User: The target is haemolysin XhlA from Candidatus Kentron sp. TC: MRTDPHREITQLRTDTDRRFKKVDQRFERMDKRFEQLRADMNQRLEQLYRAINTQTWKMIGGIGLIAVLGRLIERIRTLSGATWDRERNPMPVSIE

The starting binder is a 77-residue minibinder: SSEALEKILDSAEKIIDKAKNSKNKSEIFKAIKKALNAILDGLKELADEDPELAEKLLDLFEKPFEKLIKKAKKASS

A model of the two together, with the target as the first chain:
């Protein structure tokens, strides 16, 4: 009576396949979330473009919308930089 | 690595800077749309390397976008 190593290899292959399926499902959920947000964002911007008349646009100014978007970029940069740049490259102090 | 994200944020800033002196509604909306899509592309690339950070930044992205839409809708009424 011999122990068959084929059973051990089969068990390892099954465990590896389950791990790959879990990773694939997580990436699929993230991809779907990005594409759903992208579609919603593009649709709402298009609706806003059609709803805003030229006179209202002059009152709020394109600069105001650009300023809000600039703040978004800066918040993303700061949050990603807080976990990233402080570990690698401290901010230069020579500007002071 | 978040170096790709930083490059995309720089690109999005340049898109906005080019459009900030425009008085053309179409040009400004095209620039905003292009910049927002570029940011989402950058976060999606980050998700390959650091999915937890990408998800956190995606949550952070949604709130300022809602504020942008809300502010513009109030101005259109």
């Amino acid at each position: 009576m011999r122990t068959d190593p084929h059973r051990e290899i089969t068990q390892l292959r099954t465990d590896t396949d389950r791990r790959f399926k879990k990773v694939d499902q997580r990436f699929e959920r993230m991809d779907k979330r990005f594409e759903q947000l992208r579609a919603d964002m593009n649709q709402r911007l298009e609706q806003l473009y059609r709803a805003i008349n030229t006179q209202t646009w002059k009152m709020i100014g394109g600069i105001g919308l650009i300023a809000v978007l600039g703040r978004l970029i800066e918040r993303i940069r700061t949050l990603s930089g807080a976990t990233w740049d402080r570990e690698r490259n401290p901010m230069p102090v020579s500007i002071e | 690595s978040s170096e790709a994200l930083e490059k995309i944020l720089d690109s999005a800033e340049k898109i906005i800077d080019k459009a900030k002196n425009s008085k053309n509604k179409s040009e400004i909306f095209k620039a905003i749309k292009k910049a927002l899509n570029a940011i989402l592309d950058g976060l999606k690339e980050l998700a390959d390397e650091d999915p937890e950070l990408a998800e956190k930044l995606l949550d952070l992205f949604e709130k300022p976008f809602e504020k942008l839409i809300k502010k513009a809708k109030k101005a259109s009424s």

Where do they meet?

Reply: The binder's three helices lie against a largely helical site spanning target F27 to W84, with hydrophobic residues such as F34, M41, L45 and L69 among charged ones such as R33, R38, R75 and R77. All structures and binding effects here are computed, not measured, and may be mistaken. Each candidate is compared with the reference, the best design so far, and its substitutions carry forward only if it becomes the new reference.

User: Binder S1 grazes target W84. Would S1F hurt the binder's grip?

Reply: Yes, it is predicted to weaken binding. F1 has no reliably modelled position, so the contacts offer no explanation.

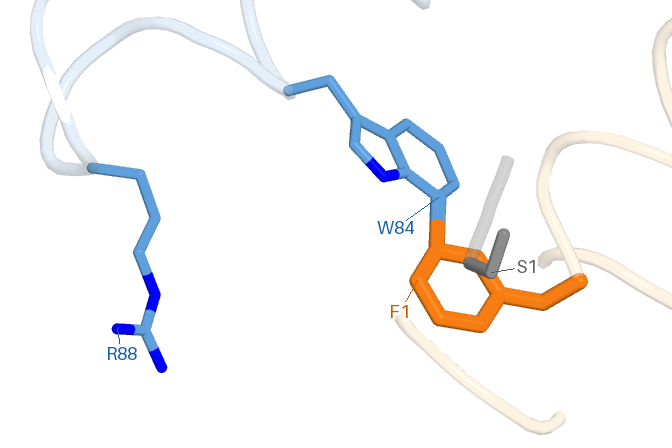
S1F near target W84 and R88, with the old side chain gray, the new one orange and target residues blue. The close-ups each come from a single predicted structure, whose polar contacts are dashed; the discussion ignores those that don't recur across predictions.

User: Binder K20 rests on target I66. Does K20Y make the binder less effective?

Reply: No, it is predicted to be about equally effective. Y20 only brushes I66, so the ring seems to add little.

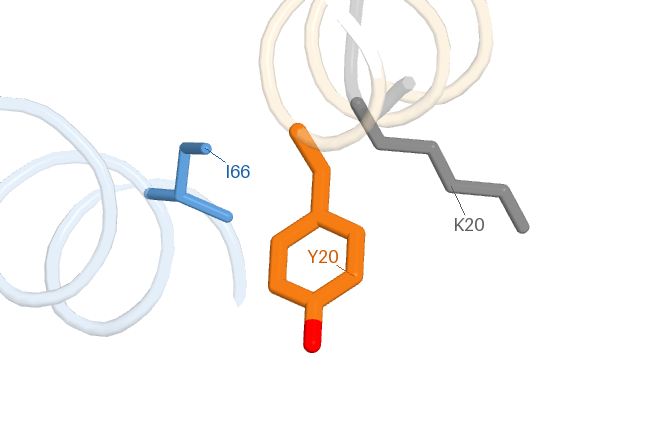
K20Y beside target I66.

User: Binder D59 forms a salt bridge with target R33. Might D59Y bind more poorly?

Reply: No, predicted binding is similar. Y59 finds no lasting contact, suggesting that this bridge is dispensable.

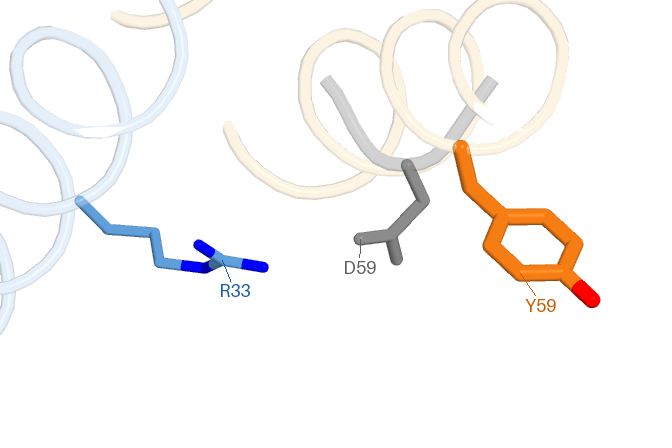
D59Y beside target R33.

User: Binder L60 lies against target R75 and L79. Would L60D loosen the grip?

Reply: No, it is predicted to improve it. D60 gives up that packing and forms a salt bridge with R75. A carboxylate probably suits the arginine's positive charge better than leucine does. This candidate becomes the reference.

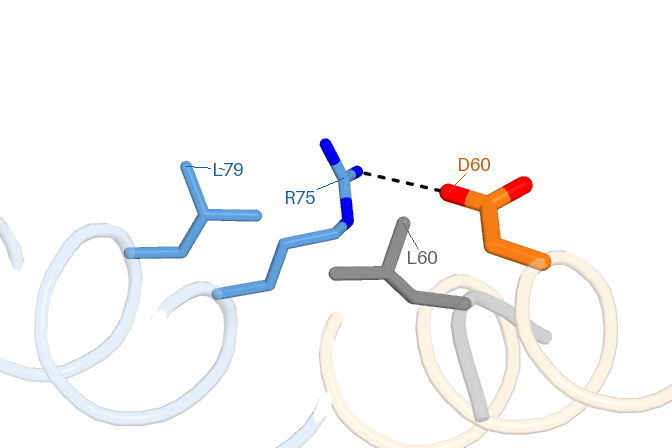
L60D with target R75 and L79.

User: Binder L40 packs against target R38. Does L40N render the binder less effective?

Reply: Yes, far less effective in the prediction. N40 still touches R38, so the contacts alone don't explain the drop. Leucine may cover the arginine's hydrocarbon stem better, and it generally favors a helix more than asparagine does.

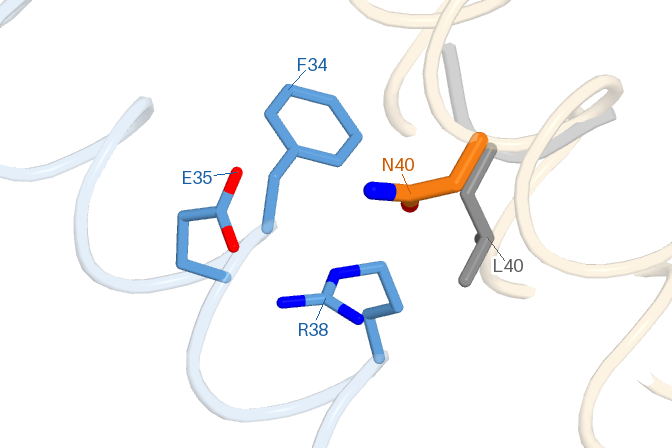
L40N with target F34, E35 and R38.

User: Binder L68 touches target G64 and L65. Might L68E be expected to bind more poorly?

Reply: No, binding should be similar. E68 keeps those neighbors and reaches target V68. The position seems to tolerate a polar tip on a side chain long enough to pack.

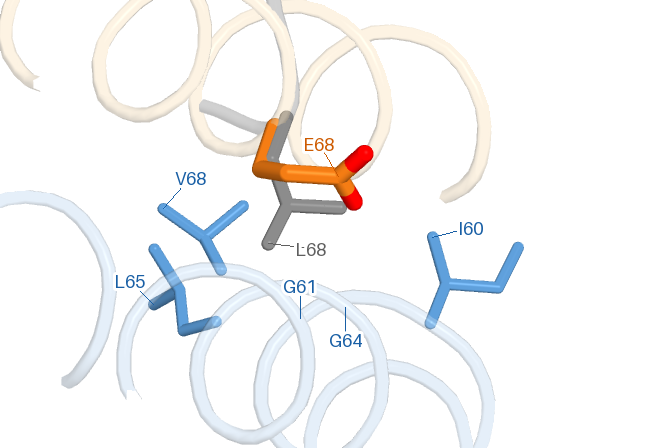
L68E with target G64, L65 and V68.

User: In the reference, binder E49 lies on target W84, near the like-charged E87. Would E49D hurt the grip?

Reply: Yes, weaker binding is predicted. D49 makes no stable target contact. It keeps the charge but is one carbon shorter, so the likely problem is lost reach to W84.

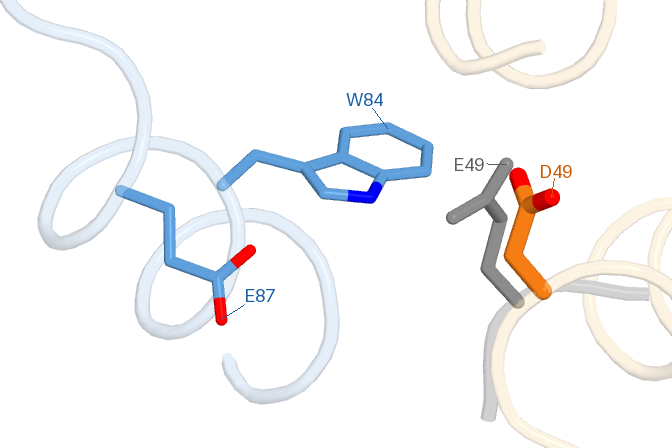
E49D with target W84 and E87.

User: Binder K25 hydrogen-bonds to the backbone of target Y49 and I52 and contacts Y49, T54 and W57. Binder K33 touches target N42, and binder P51 touches target M30. Do K25Y, K33I and P51F together make the binder less effective?

Reply: Yes, much less so, by prediction. Y25 moves to target K58, I33 meets target L45, and F51 covers target R26, F27 and M30. The new packing may not repay the lost hydrogen bonds, but no single substitution can be blamed.

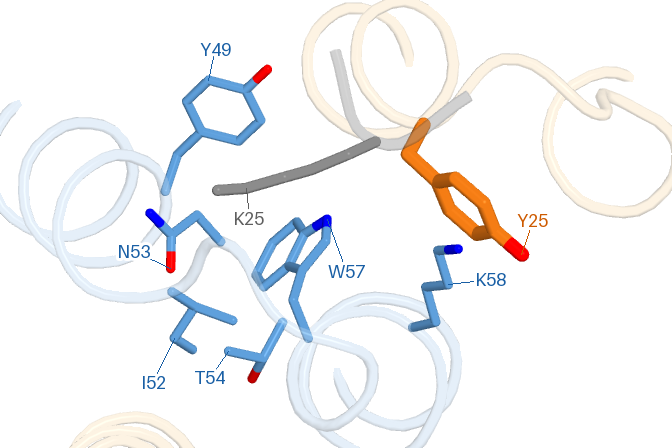
K25Y with target Y49, I52, T54, W57 and K58.

User: Binder S1 still skims target W84. Might S1R bind more poorly?

Reply: Yes, far poorer binding is expected. R1 hardly reaches target T83, while binder E6 loses its salt bridge to target R77 and binder E49 leaves W84. Since phenylalanine also fares worse, a large side chain here may unsettle this end of the interface.

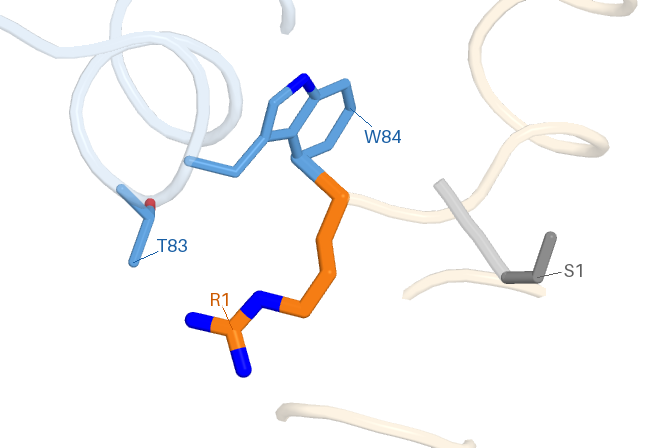
S1R near target T83 and W84, with the old binder laid onto the new pose.

User: Would K25P, replacing the binder lysine that contacts target Y49, I52, T54 and W57, hurt the grip?

Reply: No, the predicted grip improves. P25 sits against target Q55, K58 and M59, and binder I28 shifts from W57 to target M59 and G62. Proline is often well tolerated at the start of a helix, and its compact ring may allow a snugger fit here. This becomes the reference.

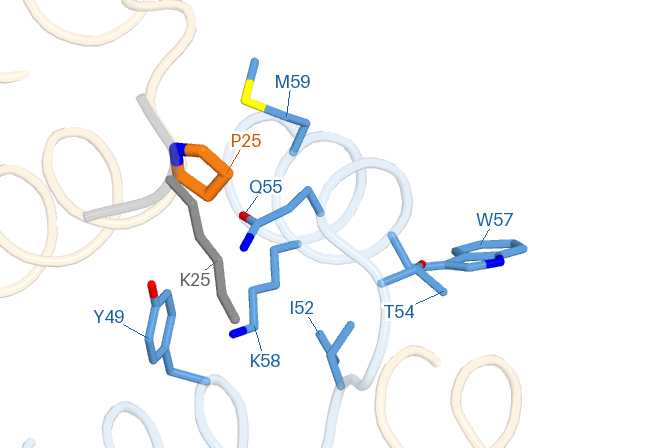
K25P with target Y49, I52, Q55, W57, K58 and M59.

User: Binder L58 contacts target R33, F34 and L37; binder F65 contacts target M41, L45 and L65; and binder L68 contacts target G64 and L65. Do L58I, F65Y and L68Q together render it less effective?

Reply: No, more effective, according to the prediction. I58 keeps F34 and L37. Y65 stays on M41 and L65 and adds a hydrogen bond to the M41 backbone, while Q68 extends to target V68. Adding a polar anchor while retaining an aromatic ring could help, but the credit cannot be divided. All three enter the reference.

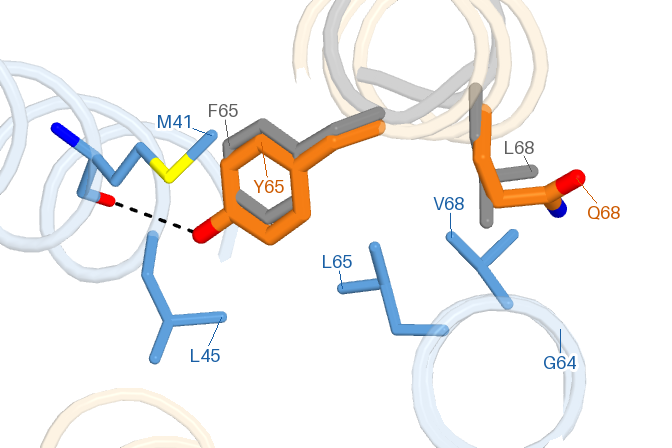
F65Y and L68Q with target M41, L45, G64, L65 and V68.

User: Binder P25 now rests on target Q55, K58 and M59. Might the reversal P25K bind more poorly?

Reply: Yes, poorer binding is expected. K25 regains its hydrogen bonds to the target backbone, but binder I28 leaves target M59 and G62. This supports the inference that the packing around proline is worth more than those bonds.

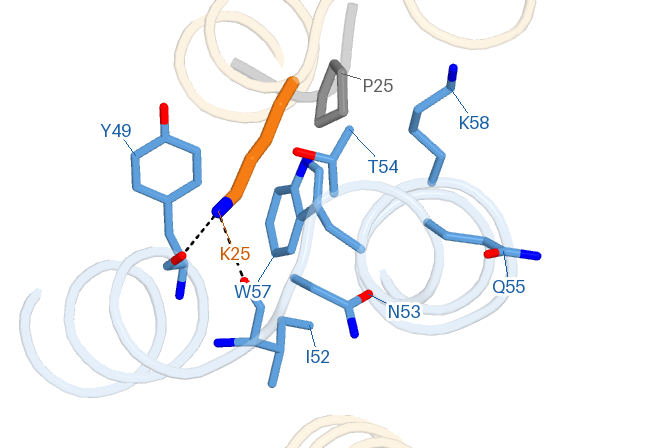
P25K with target Y49, I52, Q55, W57 and K58.

User: Binder N37 hydrogen-bonds to target R38 and N42, binder F61 packs against target M41, L69 and L72, and binder Q68 meets target G64, L65 and V68. Would N37L, F61H and Q68V together hurt the grip?

Reply: Yes, they are predicted to weaken it greatly. Binder L37 touches R38 without the hydrogen bonds, H61 loses L69, and the new valine no longer reaches target V68. Removing polar partners and putting histidine in a greasy patch could both be costly, though neither is tested alone.

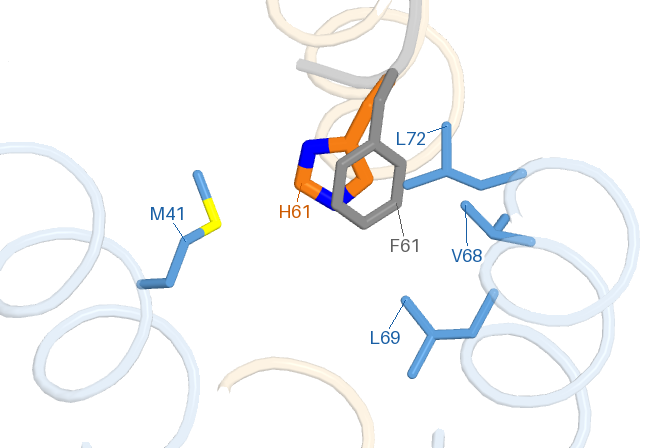
F61H with target M41, V68, L69 and L72.

User: Binder K33 touches target N42 and L45 and pairs with E46. Binder L53 touches target L79 and S80, and binder E66 packs and pairs with target R44. Do K33R, L53I and E66I make the binder less effective?

Reply: No, predicted effectiveness is about equal. R33 on the binder keeps L45 and the E46 salt bridge, I53 keeps L79, and I66 stays against R44 without a bridge. Enough packing may survive, although opposing effects could also cancel.

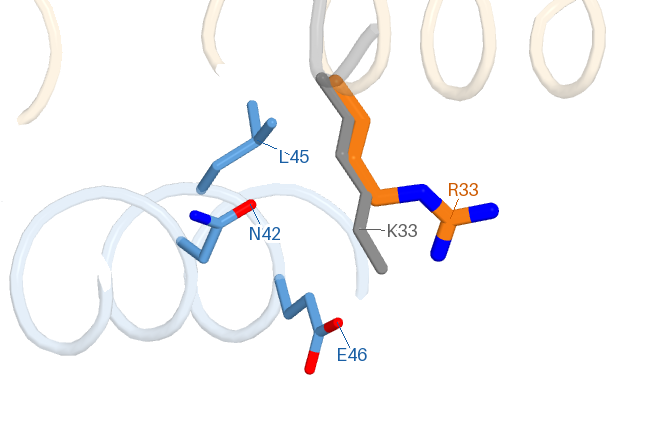
K33R with target N42, L45 and E46.

User: Binder E55 leans on target M30. Might E55Q bind more poorly?

Reply: No, similar binding is expected. The glutamine makes only glancing contact with target R33, so neither the charge nor the M30 contact appears essential.

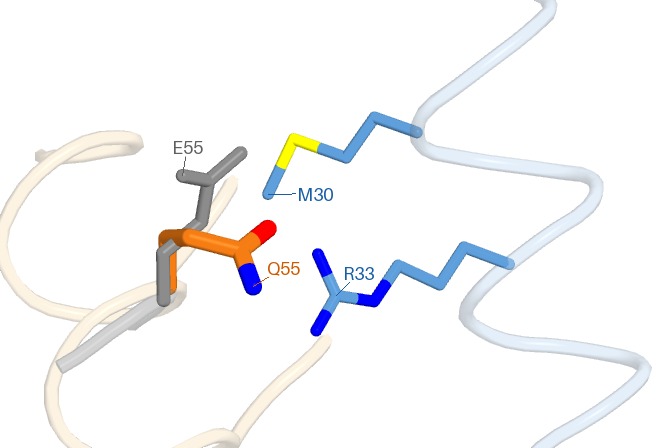
E55Q with target M30 and R33.

User: Binder K23, in a loop, just brushes target M59. Would K23L hurt the grip?

Reply: No, predicted binding holds steady. L23 is equally peripheral to M59, probably too distant for its hydrophobicity to help.

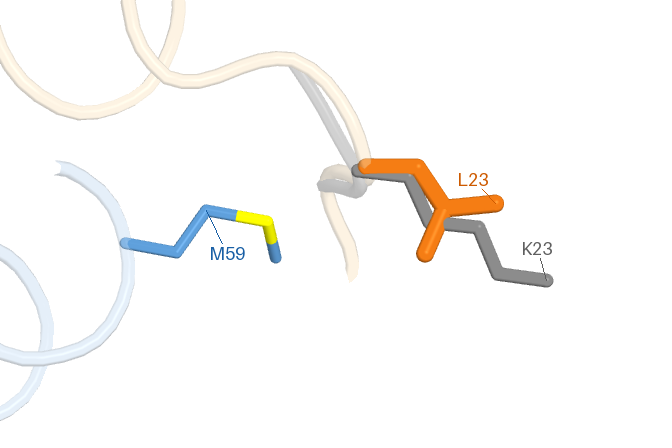
K23L near target M59.

User: Binder E13 forms a salt bridge with target R77 and lies near the like-charged E74. Does E13D render the binder less effective?

Reply: No, it should be about as effective. D13 retains the bridge, remains near E74 and touches target I73. Shortening an acid seems harmless when its partner stays within reach.

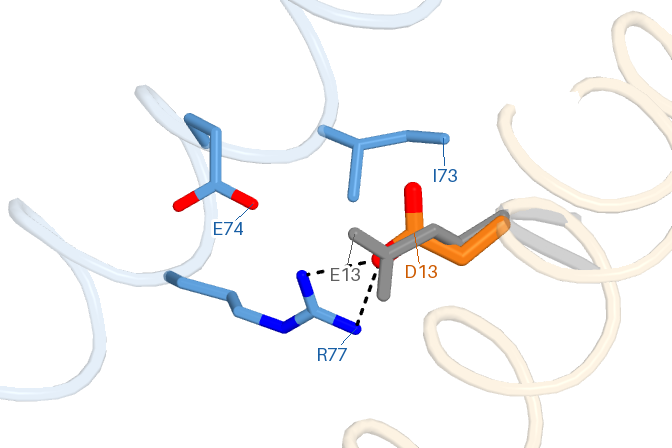
E13D with target I73, E74 and R77.

User: Which design comes out best overall?

Reply: The one carrying K25P, L58I, L60D, F65Y and L68Q. It is predicted to bind far better than the start, with a confidently modelled interface.

Its sequence is: SSEALEKILDSAEKIIDKAKNSKNPSEIFKAIKKALNAILDGLKELADEDPELAEKLIDDFEKPYEKQIKKAKKASS

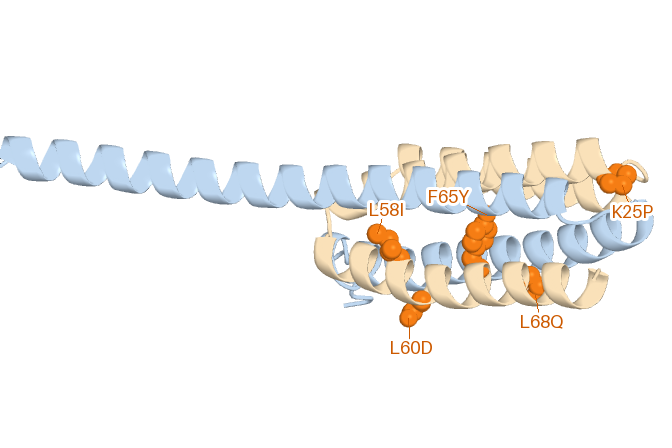
The final complex, with the target pale blue, the binder pale orange and side chains that differ from the start as orange spheres.

User: What does this target want from a binder?

Reply: The predictions favor a hydrophobic core bordered by well-placed polar groups. Binder F29, I32, L36, I39, F61 and I69 cover the target surface around M41, L45, L48, L65, L69 and L72, while binder L43 and I58 meet target F34. Around these, binder D10, E13, D41 and D60 pair with target R77, R38 and R75, although most of these contacts are never tested singly.

The clearest preferences on the binder are aspartate at 60 facing target R75, proline at 25 beside target M59, and leucine over asparagine at 40. I58, Y65 and Q68 are favored as a set, with the tyrosine bonding to the target backbone. Binder positions 20, 23, 55 and 59 tolerate the changes tried, and 13 accepts either acid.

The predictions argue against large residues at binder position 1 and against shortening E49. They also caution against giving up binder N37's hydrogen bonds together with F61's hydrophobic ring and Q68's reach. An arginine on the target does not settle the choice by itself: R75 appears to prefer an acid at 60, whereas R38 appears to want a hydrophobic neighbor at 40 alongside its polar partners.